# Mutations in a nanobody against Bacillus HPr

The target was the Bacillus phosphocarrier protein HPr: MRIEKNLIVTRKDGIYARPASEIVDGLKDYSCSVEFIFNDKKINAKSILQLMGLAVKRGAEIHVILDGEDADDALVFMQWFFK

The starting binder was a nanobody (VHH): EVQLLESGGGEVQPGGSLRLSCAASGFTVSTYNMSWYRQAPGKQREWVSTIAPDGETFYAESVKGRFTISRDNAKNTLYLQMSSLRAEDTAVYYCAALDAARGFVNPFRADSYQYWGQGTLVTVKP

Structure prediction before any mutation:
Amino acid sequence: MRIEKNLIVTRKDGIYARPASEIVDGLKDYSCSVEFIFNDKKINAKSILQLMGLAVKRGAEIHVILDGEDADDALVFMQWFFK
Amino acid sequence: EVQLLESGGGEVQPGGSLRLSCAASGFTVSTYNMSWYRQAPGKQREWVSTIAPDGETFYAESVKGRFTISRDNAKNTLYLQMSSLRAEDTAVYYCAALDAARGFVNPFRADSYQYWGQGTLVTVKP
């Protein structure tokens, strides 16, 4: 199952050290692959170094690609995280 | 002492409806992530739905469009309105609570939850 969604980064610090660590910790519970696309860069959202290197600020829109059996569950987590 | 007491389970025909209730005491439901989980015979406990403190709701794909989570803050009670019930919805349904003030904890994982009710059985018969 492959899902693509655009999400708004709502955290005050964007995707910075603490939010990046929280994303990785939350996503470890899901077997699907999760990629973020921002500014023509595609990164593995399960890698804290790649997340931080994306340098996404609050208010930015990211494109999220989820692929695997639990992609829909992982999307629910990402939507909650950026609510 | 925190308590969660589920009610409203029973037998229902396919396509039928039930409303589950979870009376909470010892905390205020509007300050917690409140969830329903279910466990069918021989299966692991499965997340069904969550309502966050701000009132935003989340659903497992298998129940989206058929189930509605809500709460009544004056009665300190969580609800699950189930409609268009199917045989695969047969399970023991559990109410669970996770204090939103505990920092970042994934509310869609059973292991995150501090408090659990005793469960109420829902049976969808042919």
């Amino acid at each position: 199952m492959r899902i693509e969604k655009n999400l708004i980064v709502t955290r005050k610090d964007g995707i910075y050290a603490r939010p990046a660590s929280e994303i990785v910790d939350g996503l470890k519970d899901y077997s699907c692959s999760v990629e973020f696309i921002f500014n023509d860069k595609k990164i593995n959202a399960k890698s804290i170094l790649q997340l931080m290197g994306l340098a996404v600020k609050r208010g930015a829109e990211i494109h999220v690609i989820l692929d695997g059996e639990d992609a829909d569950d992982a999307l629910v987590f990402m939507q909650w995280f950026f609510k | 002492e925190v308590q969660l007491l589920e009610s409203g389970g029973g037998e229902v025909q396919p396509g039928g409806s039930l409303r589950l209730s979870c009376a909470a005491s010892g905390f205020t439901v509007s300050t917690y992530n409140m969830s329903w989980y279910r466990q069918a015979p021989g299966k692991q406990r499965e997340w069904v739905s969550t309502i966050a403190p701000d009132g935003e709701t989340f659903y497992a794909e298998s129940v989206k469009g058929r189930f509605t989570i809500s709460r009544d803050n004056a009665k300190n009670t969580l609800y699950l309105q189930m409609s268009s019930l199917r045989a695969e919805d047969t399970a023991v349904y559990y109410c669970a609570a996770l204090d939103a003030a505990r920092g970042f904890v994934n509310p869609f994982r059973a292991d995150s939850y501090q408090y659990w009710g005793q469960g109420t059985l829902v049976t969808v018969k042919p």

All structures and effects on binding were computed rather than measured. Residues are numbered sequentially along each chain, not by an antibody scheme.

The site comprised two helical stretches of HPr and their adjoining loops. Target V76, F77, W80 and F81 formed a hydrophobic patch, with E22, D25, D29 and Y30 along one side and K83 at the C-terminus. The nanobody laid F58 of CDR2 and F104, P107 and F108 of CDR3 on the patch, with framework W47 alongside. Its D54, N106 and R109 made polar contacts with target K83, Y30 and D29, respectively. Each variant was built on the best design so far, the parent, and compared with it.

1. P107I moved predicted binding downward. The CDR3 proline had rested against target W80, and with isoleucine the binder could not be placed reliably, so there were no new contacts to inspect. Proline restricts the backbone as well as offering a small nonpolar surface, and the loop may have depended on that restraint. The starting design remained the parent.

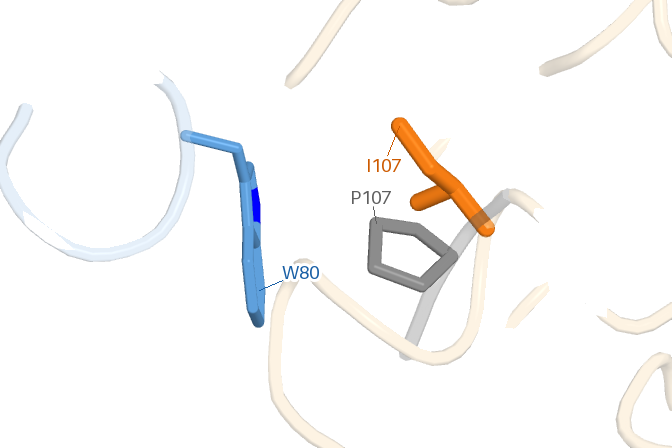
P107I is laid onto the parent's pose near target W80, with the old side chain gray, the new one orange and the target residue blue. Dashes in these pictures mark polar contacts in a single prediction; the text goes by what most predictions agree on, which may be fewer bonds.

2. For D111R, the computed binding outlook was strongly positive. The CDR3 aspartate had made no steady contact with HPr. Arginine formed salt bridges with target D25 and D29, packed against D29 and hydrogen-bonded to the D25 backbone, although it also came near the positive K28. Elsewhere, binder E56 gained a salt bridge to target K83 and binder N106 a hydrogen bond to the backbone of target G26, while some packing shifted. Replacing a negative charge with a long cation beside two carboxylates probably explained the gain. D111R was carried forward.

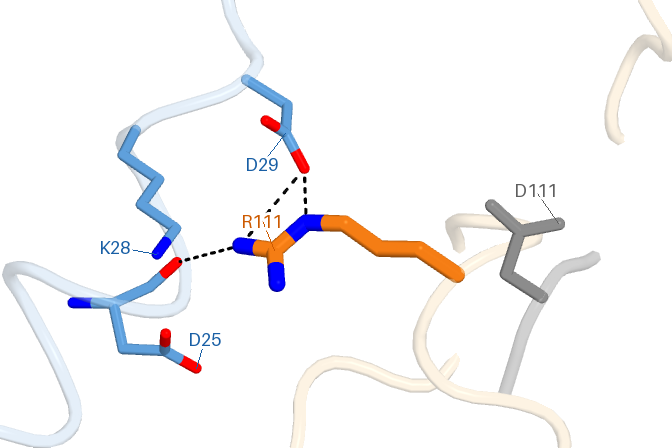
D111R is shown with target D25, K28 and D29.

3. With R111Y in place, the nanobody was predicted to bind less well. Tyrosine still lay against target D29 and hydrogen-bonded to it, but both salt bridges and the bond to the D25 backbone were gone. Binder N106 also lost touch with target G26. A neutral hydrogen-bond donor seemed a poor substitute for a positive charge on this acidic edge, and R111 stayed.

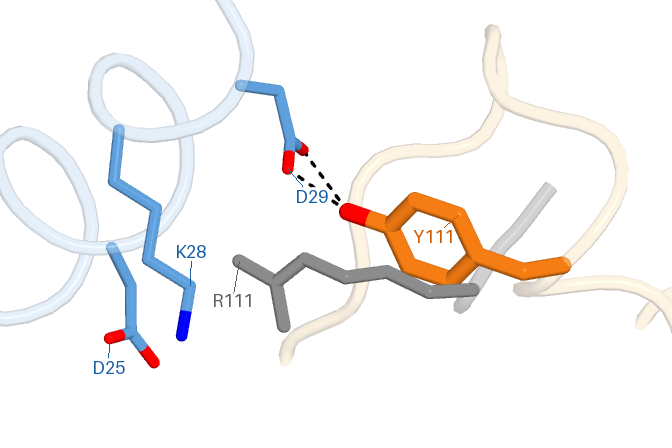
R111Y is shown with target D25, K28 and D29.

4. F104E sent predicted binding down. In the parent, this CDR3 phenylalanine touched target R11, E22, W80 and F81. Glutamate kept the first three but missed F81, and binder R109 lost its salt bridge to target D29. A carboxylate was probably unwelcome beside E22 and against aromatic rings, where it would give up water for little return. The mutation was dropped.

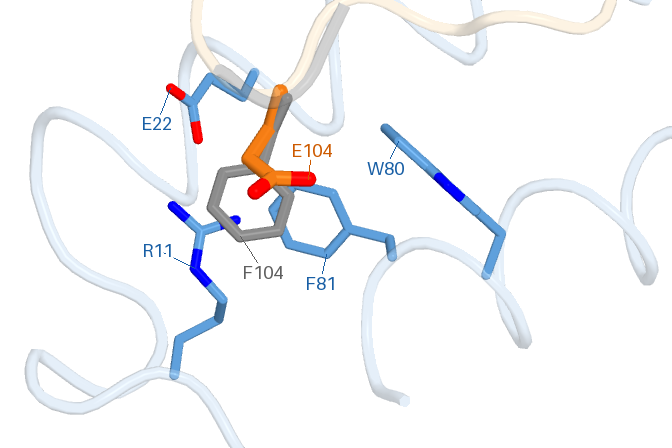
F104E is shown among target R11, E22, W80 and F81.

5. The modelled outlook for G103M was about neutral. The CDR3 glycine had only grazed target W80, and methionine found no lasting partner, while neighbouring binder F104 lost its contact with W80. The added side chain apparently contributed no useful interface, and the parent kept its glycine.

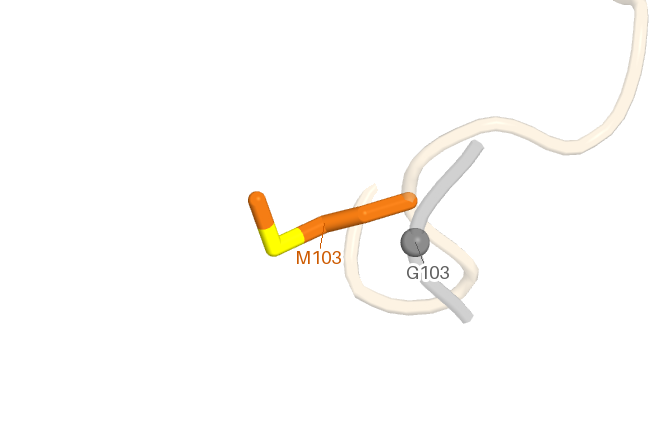
G103M is shown with no target residue close enough to be drawn.

6. With F58Y, the nanobody was expected to bind better. In the parent, the CDR2 phenylalanine lay against target W80 alone. Tyrosine kept that contact, also reached V76 and hydrogen-bonded to K83, while binder R109 gained packing against target D29. The hydroxyl plausibly suited a position where the hydrophobic patch met a charged residue, adding a polar bond without giving up the ring. F58Y joined D111R in the parent.

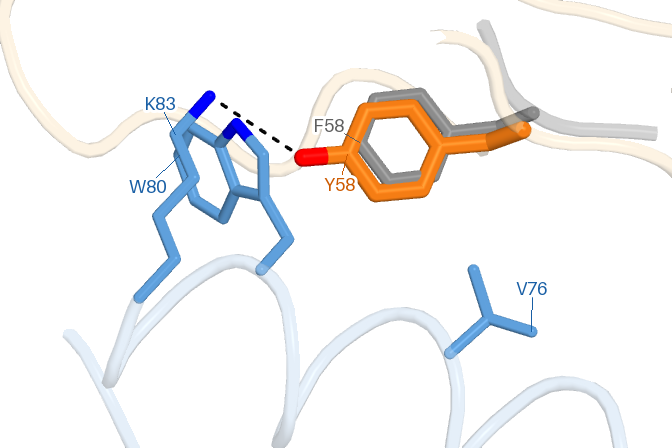
F58Y is shown with target V76, W80 and K83.

7. For D54Y, the predicted direction of binding was downward. The CDR2 aspartate had formed a salt bridge with target K83, whereas tyrosine made no persistent contact. Binder W47 also came away from target V76. Loss of the charge pair was the simplest explanation, suggesting that the second acid nearby, binder E56, did not make D54 redundant. D54 was retained.

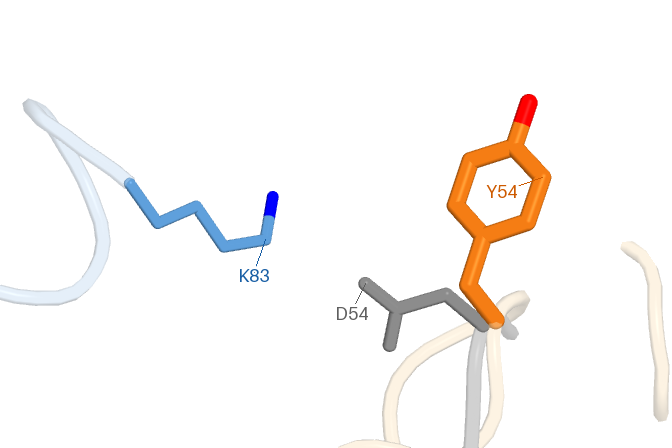
D54Y is shown with target K83.

8. Y58W/G103L/F108M had a strongly negative computed outlook. Tryptophan at 58 packed against target Q79, W80 and K83 but gave up the tyrosine's hydrogen bond and its V76 contact. Leucine at 103 made no steady contact. Methionine at 108 touched target V76, F77 and W80, as phenylalanine had, though with a flexible chain in place of a flat ring. These modest contact changes did not explain so large a loss, and this variant could not assign it to one mutation. The combination was set aside.

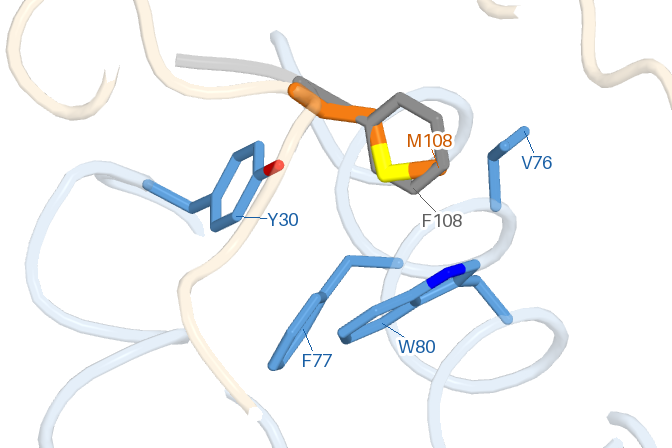
F108M is shown with target Y30, V76, F77 and W80.

9. With F104L in place, modelled binding was weaker. Leucine retained target R11, W80 and F81 but no longer reached E22. Packing was also lost between binder W47 and target V76, and between binder R109 and target D29. Hydrophobicity alone appeared insufficient here, perhaps because the smaller side chain could not span the same surface. F104 stayed.

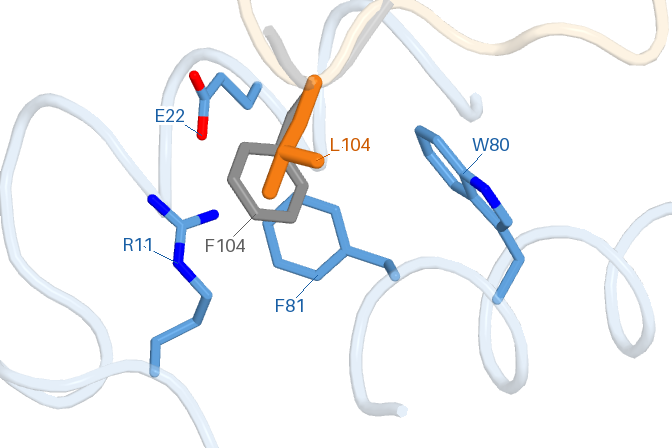
F104L is shown among target R11, E22, W80 and F81.

10. P107M drove predicted binding sharply downward. Where proline had sat against target W80, methionine gave no trustworthy model of the complex. A branched and a flexible hydrophobic residue had now both fared worse, which pointed to a need for proline's compact ring or its hold on the backbone. The parent was unchanged.

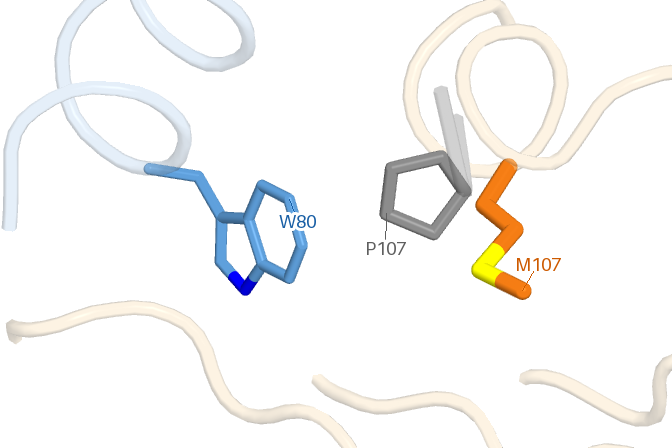
P107M is shown beside target W80.

11. The predicted outlook for F104K was roughly neutral. Lysine lost the ring's contact with target R11 but packed against E22, W80 and F81. Its backbone hydrogen-bonded to E22, and its side chain to the backbone of W80. A long aliphatic stem with a positive tip seemed able to stand in for the ring, and unlike glutamate or leucine it reached both E22 and F81. With no clear advantage, it was not adopted.

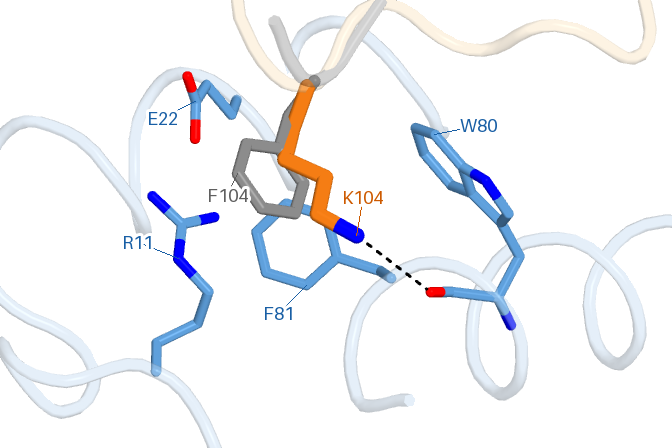
F104K is shown among target R11, E22, W80 and F81.

12. With F108I, the nanobody was predicted to bind far worse. The phenylalanine had lain across target V76, F77 and W80, in the middle of the hydrophobic patch, and the variant yielded no dependable bound arrangement. A short, beta-branched side chain probably could not fill the ring's place, although there were no new contacts to confirm this. F108 was kept.

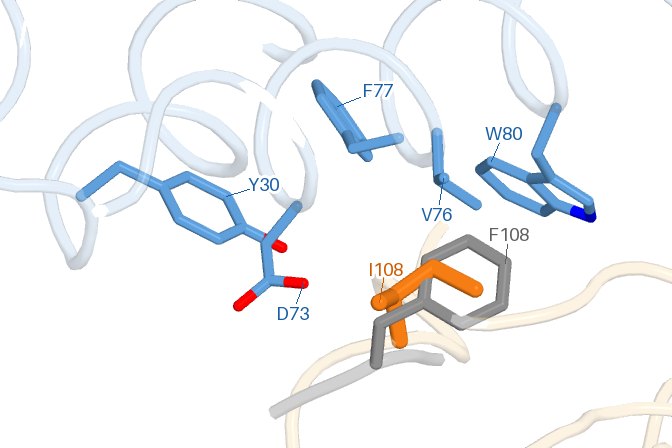
F108I is shown with target Y30, D73, V76, F77 and W80.

13. R109V moved predicted binding in neither direction to any clear degree. In this parent, the CDR3 arginine lay against target D29 and Y30 and formed a salt bridge with D70. Valine kept only the D29 contact, while binder F104 shifted from target R11 to F77. The salt bridge thus seemed to be worth little, as is common for charge pairs open to solvent. The parent stayed as it was.

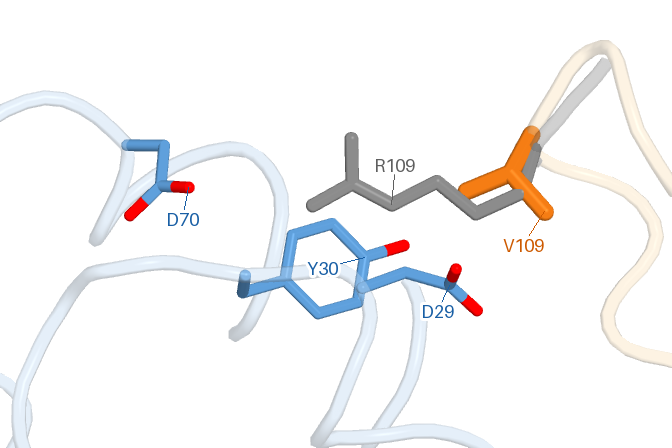
R109V is shown with target D29, Y30 and D70.

14. For E56D/Y58W/R109I, the computed outlook was positive. Aspartate at 56 held the salt bridge to target K83 on a shorter side chain. Tryptophan at 58 traded the hydrogen bond for wider packing across target V76, Q79, W80 and K83. Isoleucine at 109 kept target D29 and Y30 but lost the bridge to D70. Binder E61 also no longer brought its charge close to target D72. Less side-chain flexibility, broader packing or reduced repulsion could each have helped, but the variant did not separate them. All three mutations entered the parent.

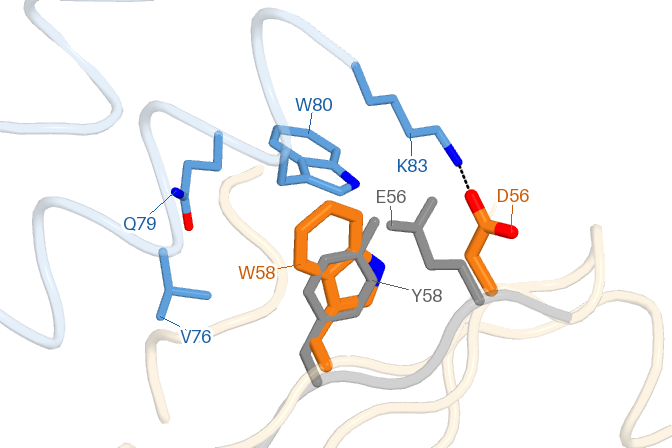
Y58W and E56D are shown with target V76, Q79, W80 and K83.

15. With F108L in place, binding was expected to be much weaker. Leucine touched the same target residues as phenylalanine, V76, F77 and W80, so the contacts alone did not account for the drop. Presumably an aliphatic side chain could reach these neighbours without matching the fit of a flat ring against two aromatics. The mutation was discarded.

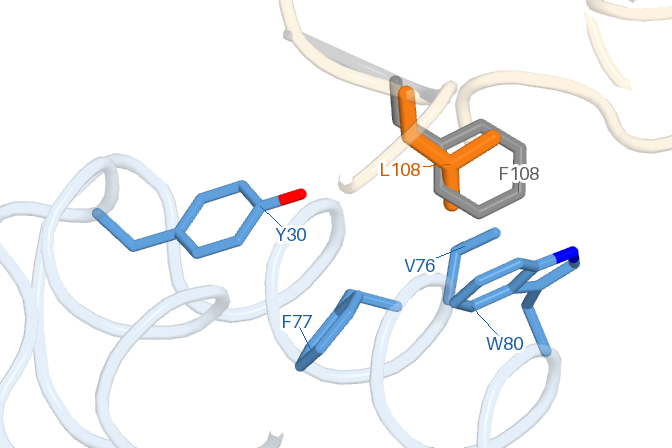
F108L is shown with target Y30, V76, F77 and W80.

16. F108Y took predicted binding steeply downward. The parent's packing on target V76, F77 and W80 gave way to a complex that could not be modelled with confidence. Aromaticity was apparently not enough, and the added hydroxyl may have lacked room or a polar partner. The same substitution had been favourable at binder position 58, where target K83 was within reach. F108 again stayed.

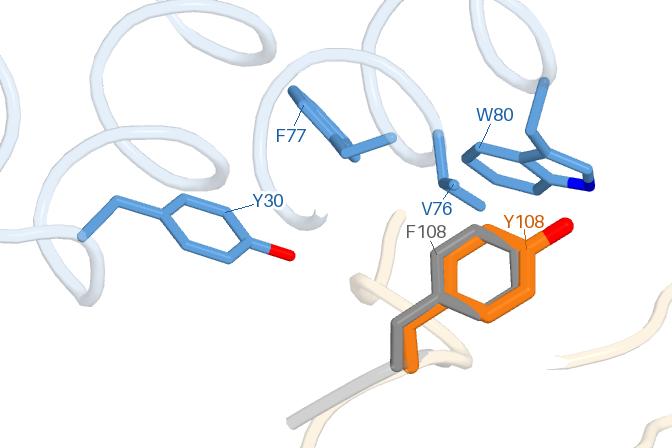
F108Y is shown with target Y30, V76, F77 and W80.

17. The modelled outlook for F104W/N106G/F108M was strongly negative. Tryptophan at 104 gained target D25 but lost F81. Glycine at 106 only brushed target W80, giving up the asparagine's hydrogen bonds to Y30 and the G26 backbone and its packing on F77. Methionine at 108 lost target V76, and farther away the salt bridge from binder D56 to target K83 broke. Both poorly ranked triple mutants contained F108M, which fitted that position's sensitivity, but it was never tested alone. None of these mutations was kept.

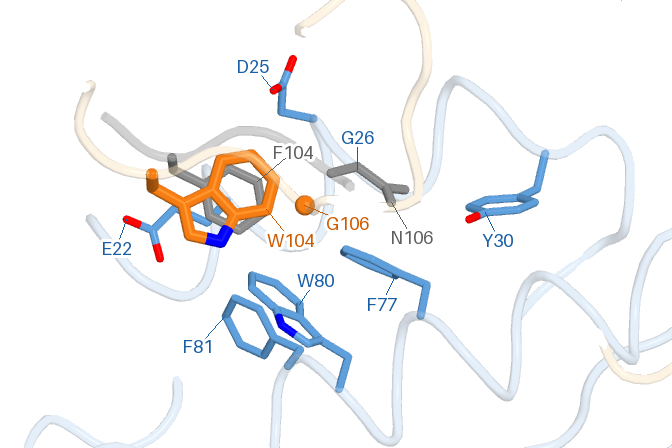
F104W and N106G are shown with target E22, D25, G26, Y30, F77, W80 and F81.

18. With W58Y, the nanobody was predicted to bind about as well as the parent. Tyrosine kept target V76 and W80 and restored the hydrogen bond to K83, in exchange for tryptophan's packing on Q79 and K83. The two rings appeared to be comparable solutions. This suggested that the gain in variant 14 owed more to E56D, R109I or both than to Y58W. The parent retained W58.

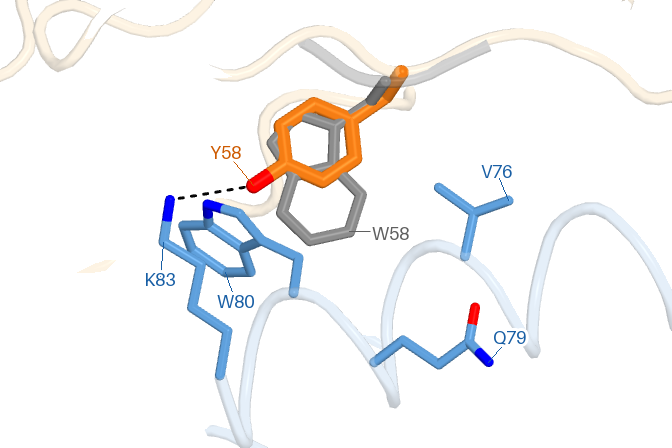
W58Y is shown with target V76, Q79, W80 and K83.

The best design was variant 14, which carried E56D/F58W/R109I/D111R relative to the start. Its predicted binding was far better than that of the starting nanobody, and its interface was modelled with confidence.

Its sequence was: EVQLLESGGGEVQPGGSLRLSCAASGFTVSTYNMSWYRQAPGKQREWVSTIAPDGDTWYAESVKGRFTISRDNAKNTLYLQMSSLRAEDTAVYYCAALDAARGFVNPFIARSYQYWGQGTLVTVKP

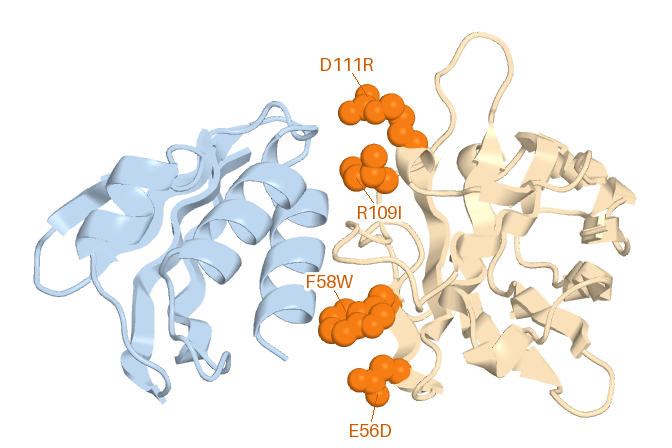
The final complex is shown with HPr pale blue, the nanobody pale orange and the side chains that differ from the start as orange spheres.

On this face of HPr, the predictions favoured a closely fitted hydrophobic centre with complementary charges on either side. At the centre, target V76, F77 and W80 called for phenylalanine at binder position 108 and proline at 107. Binder position 58 did best with tyrosine or tryptophan, either of which linked the patch to target K83. Position 104 suited a side chain that spanned target E22, W80 and F81, as phenylalanine and lysine did. Binder N106 supplied hydrogen bonds to target G26 and Y30, though its contribution was not isolated.

At the edges, the predictions favoured arginine at binder position 111, facing target D25 and D29. It gave the largest step up, and its salt bridge to D29 persisted in the final model. Target K83 was met by acids at binder positions 54 and 56, while position 109 tolerated a branched hydrophobic residue and did not appear to need a charge. The changes to avoid in the binder were replacing P107 or F108, even conservatively, removing the charge at 54 or 111, and putting glutamate or leucine at 104. Added bulk at 103 brought no predicted benefit.